Interviewer: The target is a tRNA nuclease CdiA C-terminal domain-containing protein, possibly just one domain of it: MAQSKHDVKVKEKANSLKRQGWKVKADVKGYDRPDPIGKYKRIPDIQAEKAGARKIIEVETKDTMKRDKKQHETFRRSAAHRKRTSFEIEEV

The starting binder is a nanobody, numbered sequentially like the target: QVQLVESGGGLVQAGGSLRLACIASGRTFSLRTMAWFRQAPGKEREFVAAINLLFGDTYYGESVKGRFTISRDNAKNTVYLQMNRLKPEDTAVYFCAASTRRKGSYVLEEEYQFWGQGTQVTVSS

Predicted starting complex, target first:
Amino acid sequence: MAQSKHDVKVKEKANSLKRQGWKVKADVKGYDRPDPIGKYKRIPDIQAEKAGARKIIEVETKDTMKRDKKQHETFRRSAAHRKRTSFEIEEV
Amino acid sequence: QVQLVESGGGLVQAGGSLRLACIASGRTFSLRTMAWFRQAPGKEREFVAAINLLFGDTYYGESVKGRFTISRDNAKNTVYLQMNRLKPEDTAVYFCAASTRRKGSYVLEEEYQFWGQGTQVTVSS
């Protein structure tokens, strides 16, 4: 199911970052909740921090990429306002 | 697919309390979020409160924070809105809403696919 692919991929990415030493928040079971971003309190799939570096990561399928453009714009702008912060999209 | 039915509205004195309930039926396993919105006559619909059904996180509009509490009954697909210290400004039709989206905003009504019929709350001074 498309839902299963997204959540599986979010979990896999979060686990990988955690193993690499990142402090991870993620919108899946087993992780602390991500912080809301922007005026409309949008929730990223993954937030990670390590030694002052920060990542905001969205996982998308073909079906959701177009739908979530406003969310991506919010997160890209948020990352641009902070030093050593990136916004990444991971496609499944 | 999903039907939402509100109950618990009515007339109450300022300073009083009221508890709204929203019962979800149908394909409820797909629901991610349930929320309350309200609309006073001549005004736009306003976000009141939301609860994430997987993690239990709650979110509140500024005008109700500290006075209203959203909660869920895990066994019955029911979400409640406990409204305390009611003011005349709280007078509105209260709508239950539900969303299947994994992503998005709790506060934007376009994020919600399912809506109840609304229940009237009237707070007299």
């Amino acid at each position: 199911m498309a839902q299963s692919k997204h959540d599986v991929k979010v979990k896999e990415k979060a686990n990988s970052l955690k193993r690499q030493g990142w402090k991870v928040k993620a919108d899946v079971k087993g992780y602390d909740r991500p912080d809301p971003i922007g005026k409309y309190k949008r929730i990223p799939d993954i937030q990670a921090e390590k030694a002052g570096a920060r990542k905001i990561i969205e996982v998308e399928t073909k079906d959701t990429m177009k739908r979530d453009k406003k969310q991506h714009e919010t997160f890209r702008r948020s990352a641009a306002h902070r030093k050593r912060t990136s916004f990444e999209i991971e496609e499944v | 697919q999903v039907q939402l039915v509100e109950s618990g509205g009515g007339l109450v004195q300022a300073g009083g309390s009221l508890r709204l309930a929203c019962i979800a039926s149908g394909r409820t396993f797909s629901l991610r979020t349930m929320a309350w919105f309200r609309q006073a006559p001549g005004k736009e619909r306003e976000f009141v409160a939301a609860i994430n059904l997987l993690f239990g996180d709650t979110y509140y509009g500024e005008s109700v924070k500290g006075r209203f509490t959203i909660s869920r009954d895990n066994a019955k697909n029911t979400v409640y809105l406990q409204m305390n210290r009611l003011k005349p400004e709280d007078t509105a039709v209260y709508f239950c809403a539900a969303s299947t989206r994994r992503k998005g905003s709790y506060v934007l009504e376009e994020e919600y696919q399912f809506w109840g019929q609304g229940t009237q709350v009237t707070v007299s001074s």

What does the site look like?

Designer: The target offers acidic residues, including Asp7 on a helix and Asp45, Glu58 and Glu60 on strands, alongside loops bearing Asp27, Arg33, Tyr40 and Ile43. The nanobody meets them mainly with its CDR2 and CDR3 loops. Every structure and outcome here is a computed prediction, with no laboratory measurement behind it.

Interviewer: The first round makes Lys103Trp and Ser105Arg in CDR3. What happens?

Designer: They are predicted to destabilize the complex. Lys103 forms salt bridges with target Asp45, Glu58, Glu60 and Asp68, which neutral tryptophan cannot do, and Ser105 hydrogen-bonds to the backbone of target Tyr40. The variant has no reliable placement, so the starting design remains the incumbent, our best so far.

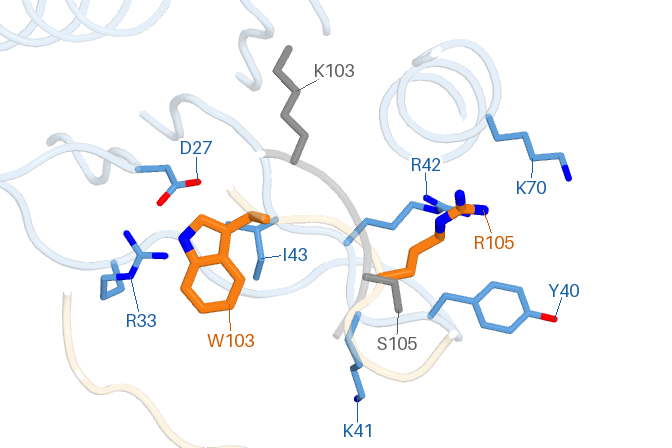
Lys103Trp and Ser105Arg laid onto the earlier pose near target Tyr40, Arg42 and Ile43, with old side chains gray, new ones orange and target residues blue. In every panel, a dashed line is a polar contact in that particular model; the text counts only contacts that most of the models share.

Interviewer: What about Arg32Leu in CDR1 with Tyr106Arg in CDR3?

Designer: This pair is predicted to stabilize the complex and becomes the incumbent. The new contacts hardly explain it: Leu32 loses a salt bridge to target Asp7, and Arg106 exchanges contact with target Ile43 for a brush with Tyr40. Binder Arg101 no longer sits near target Arg67, which may relieve repulsion.

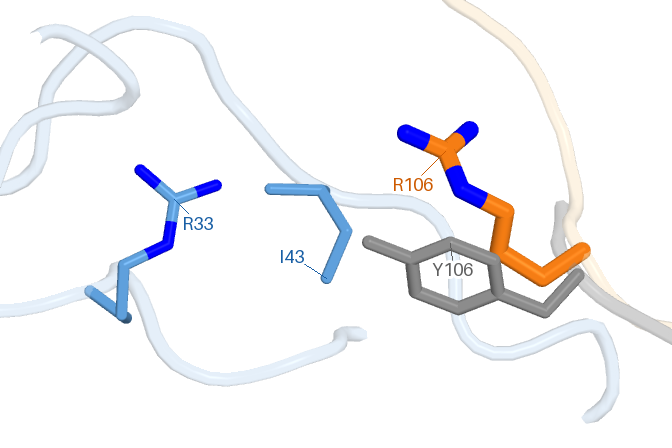
Tyr106Arg with target Arg33 and Ile43.

Interviewer: And Gly104Ser with Arg106Ser, both in CDR3?

Designer: They are predicted to destabilize the complex greatly, leaving its arrangement uncertain. Gly104 only grazes target Arg42 and Gln71, and Arg106 grazes Tyr40, so little contact is at stake. Perhaps the loop needs glycine's backbone freedom.

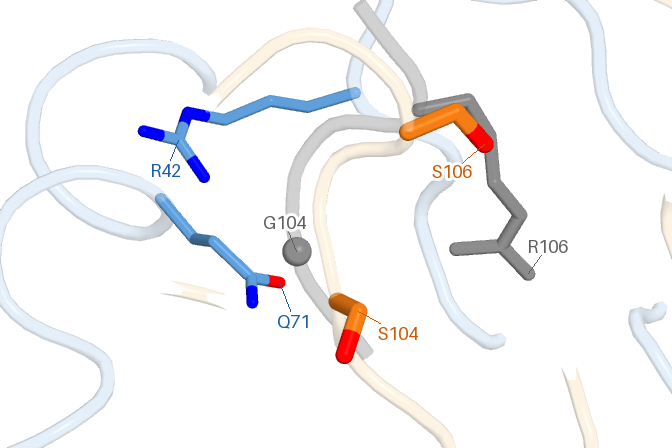
Gly104Ser and Arg106Ser with target Arg42 and Gln71.

Interviewer: Next come Asn52Arg in CDR2 and Arg106Tyr.

Designer: The prediction is a more stable complex, and both replacements enter the incumbent. Where Asn52 just reaches target Arg33, Arg52 forms a salt bridge with target Asp27 and rests against Ile43. The restored Tyr106 lies against target Pro36, Lys41 and Ile43. Together these gains seem to outweigh placing Arg52 near the positive target Arg33 and losing binder Asp57's salt bridge to it.

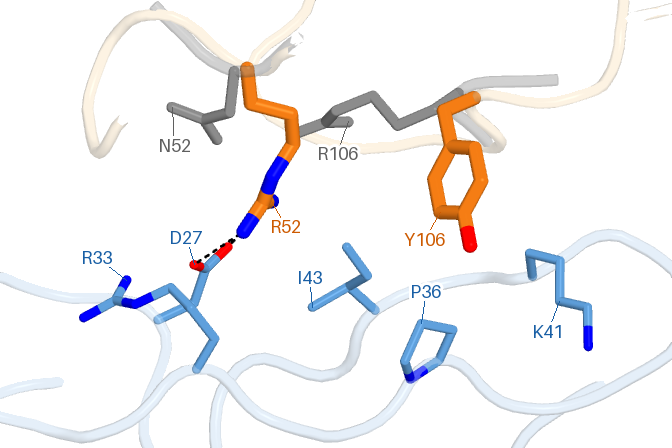
Asn52Arg and Arg106Tyr with target Asp27, Arg33, Pro36, Lys41 and Ile43.

Interviewer: How do Phe55Tyr in CDR2 and Arg102Lys in CDR3 fare?

Designer: Predicted stability is about unchanged, so the incumbent stays. Tyr55 keeps the ring's contacts with target Val28, Lys29 and Arg33, and its hydroxyl allows a hydrogen bond to the Lys29 backbone. Lys102 retains the salt bridge to target Asp7 but loses arginine's salt bridge and backbone hydrogen bond to Asp27. Gain and loss may cancel.

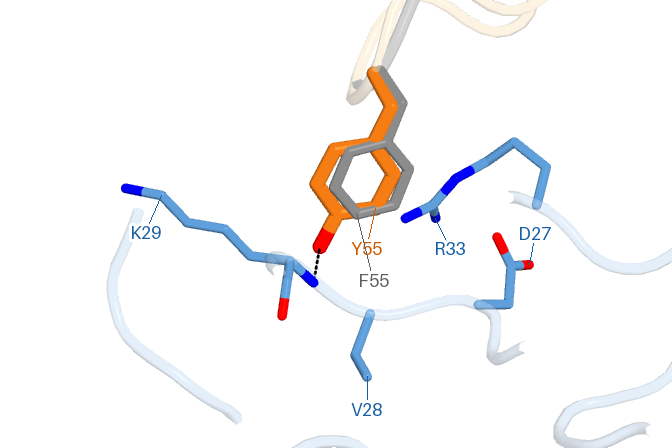
Phe55Tyr with target Asp27, Val28, Lys29 and Arg33.

Interviewer: Suppose CDR3 takes Gly104Lys and Leu108Trp.

Designer: A large destabilization is predicted, with no dependable fit. Gly104 lies close to target Lys41, Arg42 and Ile43, where lysine could bring crowding and repulsion. Leu108 leans on target Tyr40, and tryptophan may be too bulky there.

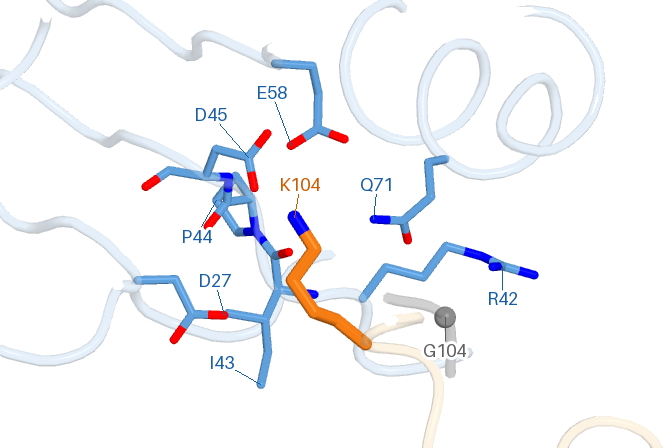
Gly104Lys laid onto the earlier pose near target Arg42, Ile43, Asp45 and Gln71.

Interviewer: What of Tyr59Asn in CDR2 with Val107Trp in CDR3?

Designer: These are predicted to destabilize the complex severely. Tyr59 covers target Pro36 and Ile43, whereas the smaller, polar asparagine merely skims Tyr40 and Lys41. Trp107 keeps valine's contact with target Tyr40 but loses Lys41. The binder shifts, drawing Phe55 off target Val28 and Lys29, and a regained salt bridge between binder Asp57 and target Arg33 apparently cannot compensate.

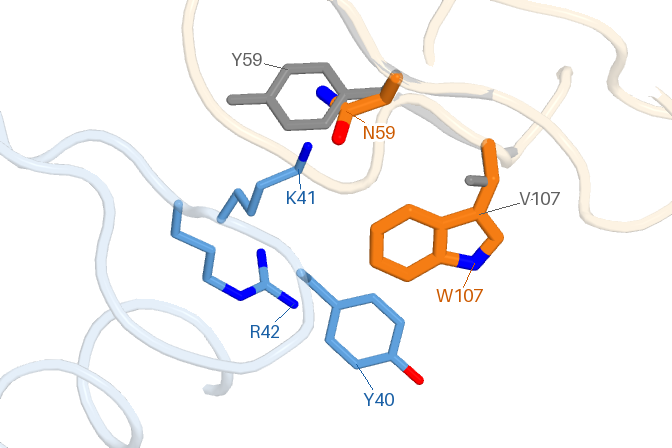
Val107Trp and Tyr59Asn, with the old binder laid onto the new pose, near target Tyr40, Lys41 and Arg42.

Interviewer: And Phe55Tyr together with Ser105Phe?

Designer: The complex is predicted to be far less stable. Tyr55 behaves as before, so suspicion falls on position 105. Phenylalanine touches target Arg42 and Gln71 but gives up serine's contact and backbone hydrogen bond with Tyr40. Neighboring Tyr106 also loses target Pro36. A small polar residue seems a better fit.

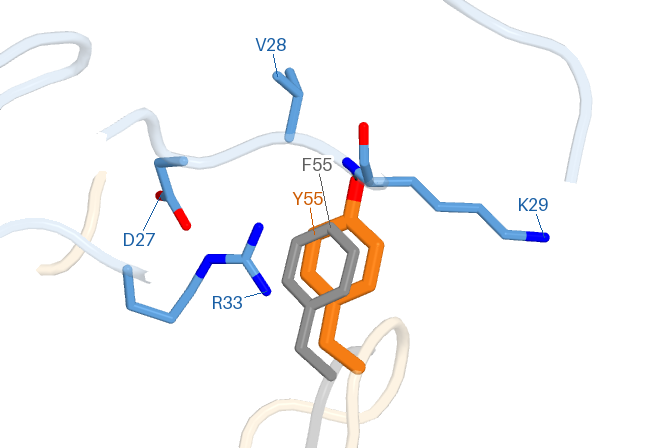
Phe55Tyr beside target Val28, Lys29 and Arg33.

Interviewer: Another round pairs Asp57Thr and Tyr59Glu in CDR2.

Designer: That is predicted to destabilize the complex strongly, and the binder's position becomes unclear. Asp57 rests against target Arg33, and threonine removes a complementary charge. Glutamate probably suits the nonpolar target Pro36 and Ile43 less well than the ring of Tyr59 does.

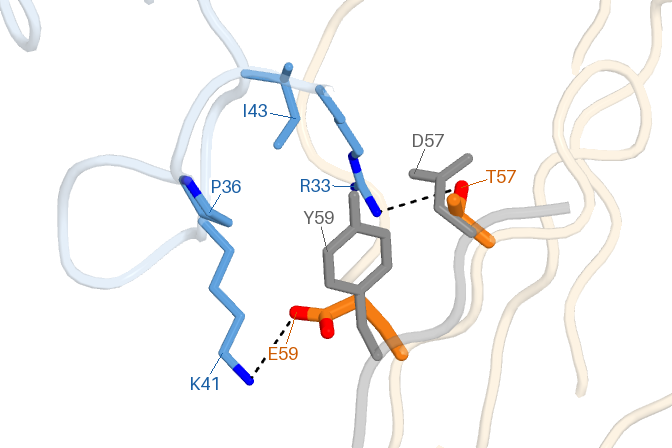
Asp57Thr and Tyr59Glu with target Arg33, Pro36, Lys41 and Ile43.

Interviewer: What do Gly104Glu and Val107Phe do?

Designer: Predicted stability drops steeply, and no convincing arrangement emerges. An acid might seem suited to the nearby target Lys41 and Arg42, but variants with neutral, positive and negative residues at 104 all fare badly, suggesting a problem of space or backbone shape. Phenylalanine may also overfill Val107's place against target Tyr40 and Lys41.

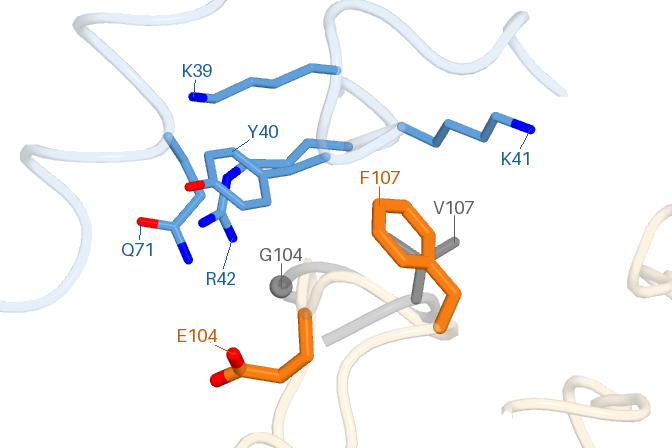
Gly104Glu and Val107Phe with target Tyr40, Lys41, Arg42 and Gln71.

Interviewer: How about Arg101Pro and Arg102Glu in CDR3?

Designer: They are predicted to destabilize the complex heavily. Arg102 pairs with target Asp7 and Asp27, so glutamate would face like charges. Arg101 has no lasting target contact, though proline could distort the loop. The variant's placement is too uncertain to say more.

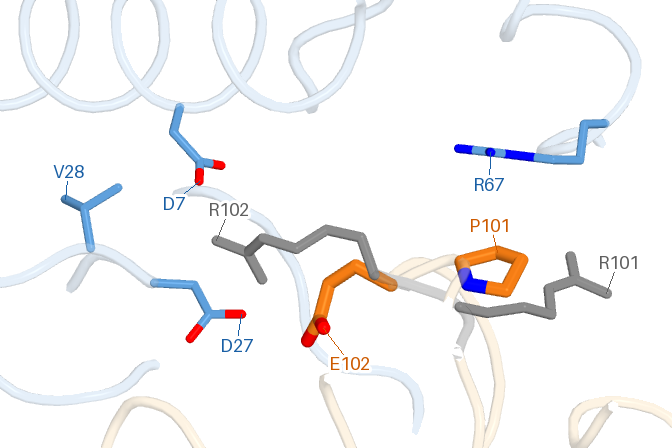
Arg101Pro and Arg102Glu with target Asp7, Asp27 and Arg67.

Interviewer: And Gly104Pro with Leu108Phe?

Designer: The predicted result is a much less stable complex, with no trustworthy pose. Proline restricts the backbone where glycine lets it bend past target Arg42 and Gln71, while phenylalanine changes the shape that Leu108 presents to target Tyr40. Either could be responsible.

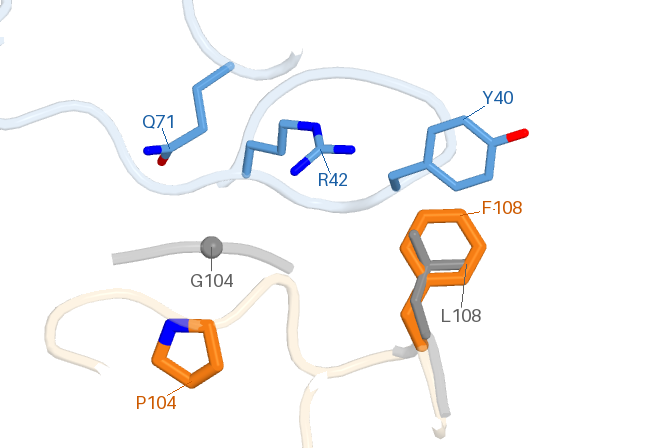
Gly104Pro and Leu108Phe with target Tyr40, Arg42 and Gln71.

Interviewer: What follows from Leu32Arg in CDR1 and Glu109Pro in CDR3?

Designer: Together they are predicted to stabilize the complex, giving a new incumbent. Contacts say little about why. Leu32 has no persistent partner, the restored Arg32 only brushes target Gln3, and neither residue at 109 holds the target. Proline might steady CDR3 in a useful shape, but its effect is not isolated.

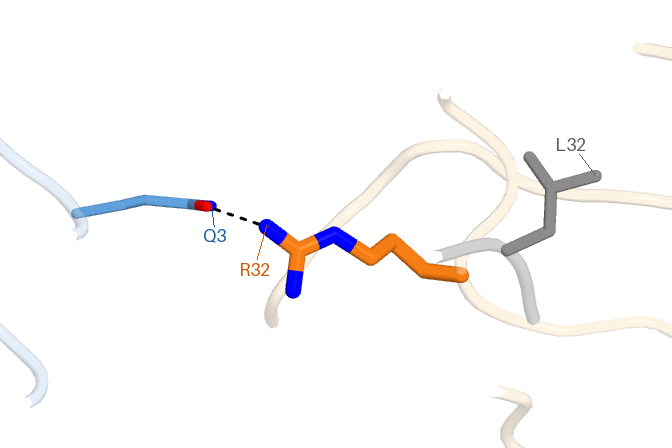
Leu32Arg with target Gln3.

Interviewer: Then Arg52Pro and Arg102Asp?

Designer: A major loss of stability is predicted, and the binder finds no clear seat. Both arginines form salt bridges with target Asp27. Proline cannot supply one, and aspartate would bring negative charge toward target Asp27 and Asp7.

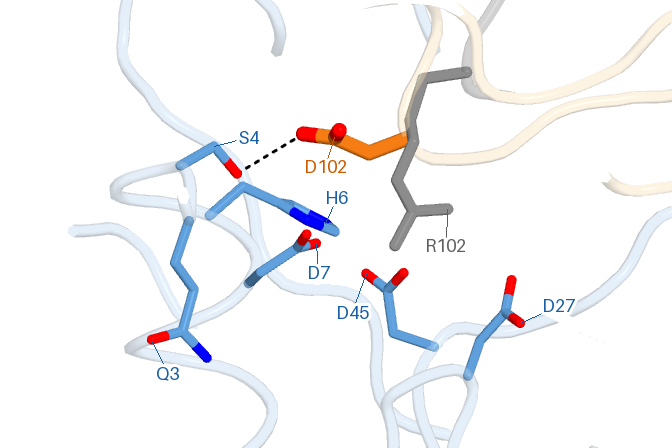
Arg102Asp with target His6, Asp7, Asp27 and Asp45.

Interviewer: Is it different with Arg52Asn and Arg102Tyr?

Designer: These too are predicted to destabilize the complex greatly, with the pose unresolved. Earlier designs accommodate Asn52, but they have Arg102. Here neither position offers a positive charge to target Asp27 or Asp7, which suggests that merely avoiding repulsion is not enough.

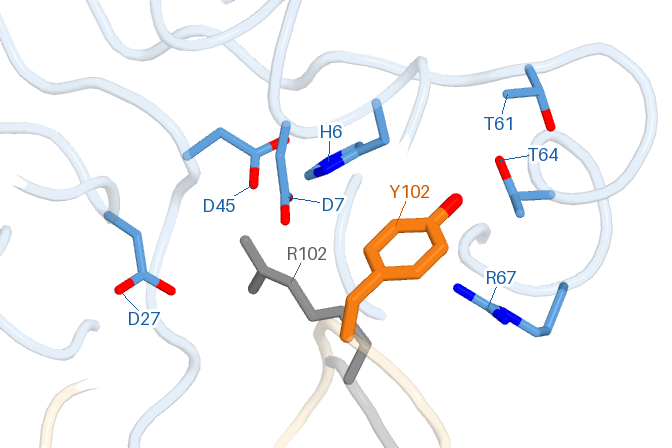
Arg102Tyr with target His6, Asp7, Asp27 and Asp45.

Interviewer: What about Arg52Phe with Leu108Val?

Designer: The pair is predicted to leave the complex much less stable, without a credible pose. Phenylalanine might cover target Ile43 but cannot replace Arg52's salt bridge to Asp27. Valine is shorter than leucine and may fall short of target Tyr40.

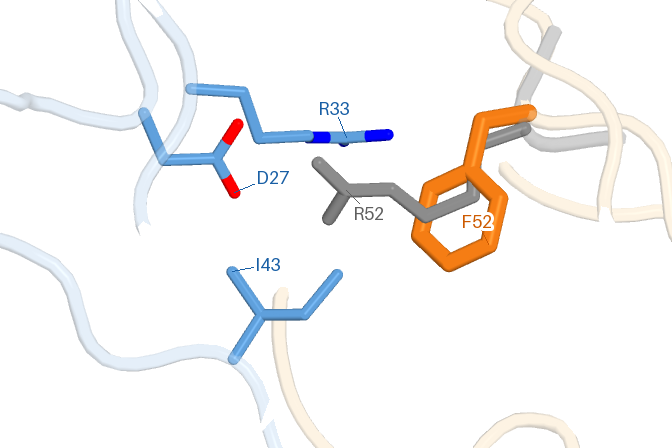
Arg52Phe with target Asp27, Arg33 and Ile43.

Interviewer: And Phe55Tyr alongside Tyr106Ile?

Designer: They are predicted to leave stability essentially level, and the incumbent stands. Tyr55 again adds its hydrogen bond to the target Lys29 backbone. Ile106 keeps contact with target Ile43, loses Pro36, and makes a backbone-to-backbone hydrogen bond with Lys41. An aromatic ring thus seems optional at 106.

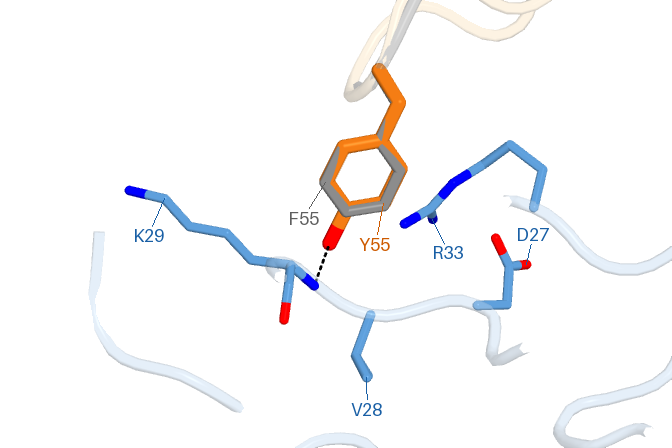
Phe55Tyr near target Asp27, Val28, Lys29 and Arg33.

Interviewer: How does the complex respond to Arg102Gly and Lys103His?

Designer: It is predicted to be sharply destabilized, with no well-defined arrangement. Glycine removes the side chain that reaches target Asp7 and Asp27. Histidine, shorter than lysine and mostly neutral, is probably a poor partner for target Asp45, Glu58 and Glu60.

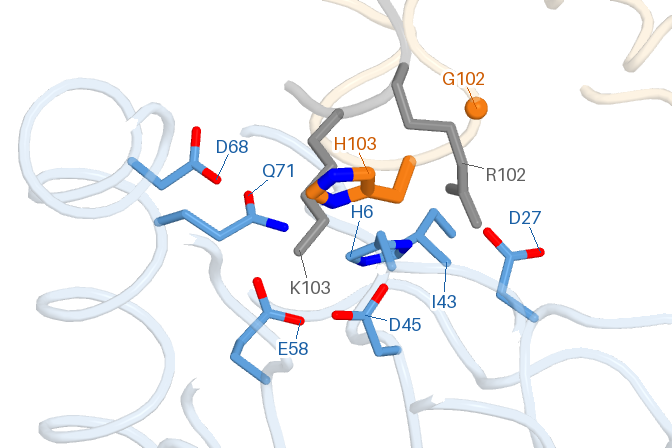
Arg102Gly and Lys103His with target His6, Asp27, Asp45 and Glu58.

Interviewer: And Lys103Thr with Val107Trp?

Designer: They are predicted to destabilize the complex substantially. Threonine only grazes target Gln71, giving up lysine's salt bridges and its hydrogen bonds to target His6 and the Val59 backbone. Trp107 keeps target Tyr40 but loses Lys41. The binder shifts, gaining salt bridges from Arg32 to target Asp7 and from Asp57 to target Arg33, while Phe55 leaves target Val28 and Lys29. Both Trp107 variants move similarly, hinting that its bulk contributes.

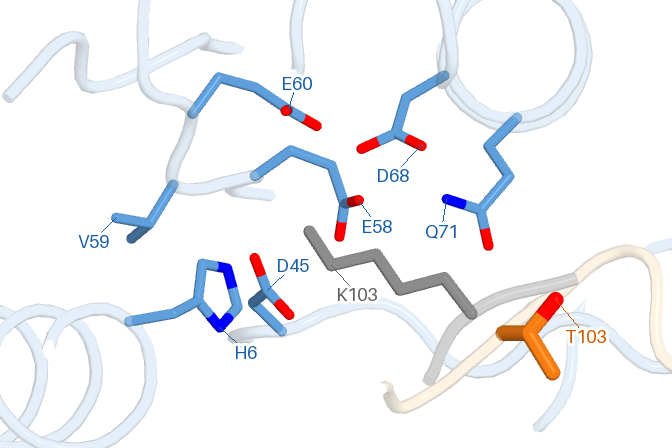
Lys103Thr with target His6, Asp45, Glu58, Val59, Glu60 and Gln71.

Interviewer: Which design is best overall?

Designer: The incumbent from round thirteen: QVQLVESGGGLVQAGGSLRLACIASGRTFSLRTMAWFRQAPGKEREFVAAIRLLFGDTYYGESVKGRFTISRDNAKNTVYLQMNRLKPEDTAVYFCAASTRRKGSYVLPEEYQFWGQGTQVTVSS

Positions 32 and 106 are back to their original residues, so it differs from the start only by Asn52Arg and Glu109Pro. Its complex is predicted to be far more stable, and the interface is modelled with confidence.

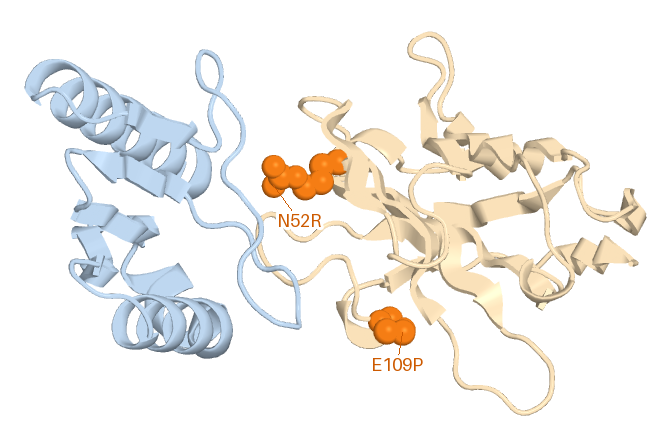
The whole final complex, target pale blue and binder pale orange, with side chains that differ from the start as orange spheres.

Interviewer: What does this target want from a binder?

Designer: The predictions favor long, positive side chains facing its acids: Lys103 toward target Asp45, Glu58 and Glu60, Arg102 toward target Asp7 and Asp27, and Arg52 toward target Asp27. Lysine appears tolerable at 102.

Against the target's loops, they favor phenylalanine or tyrosine at 55 on target Val28, Lys29 and Arg33, with binder Asp57 nearby. Tyr59 and either tyrosine or isoleucine at 106 cover target Ile43. Ser105, Val107 and Leu108 fit around target Tyr40, while Gly104 and perhaps Pro109 seem to serve loop shape.

They disfavor removing the positive charge at 102 or 103, adding any tested side chain at 104, trading Tyr59 for a smaller polar residue, and putting bulky rings at 105, 107 or 108. Because every replacement comes with a partner, these preferences for individual positions remain inferences.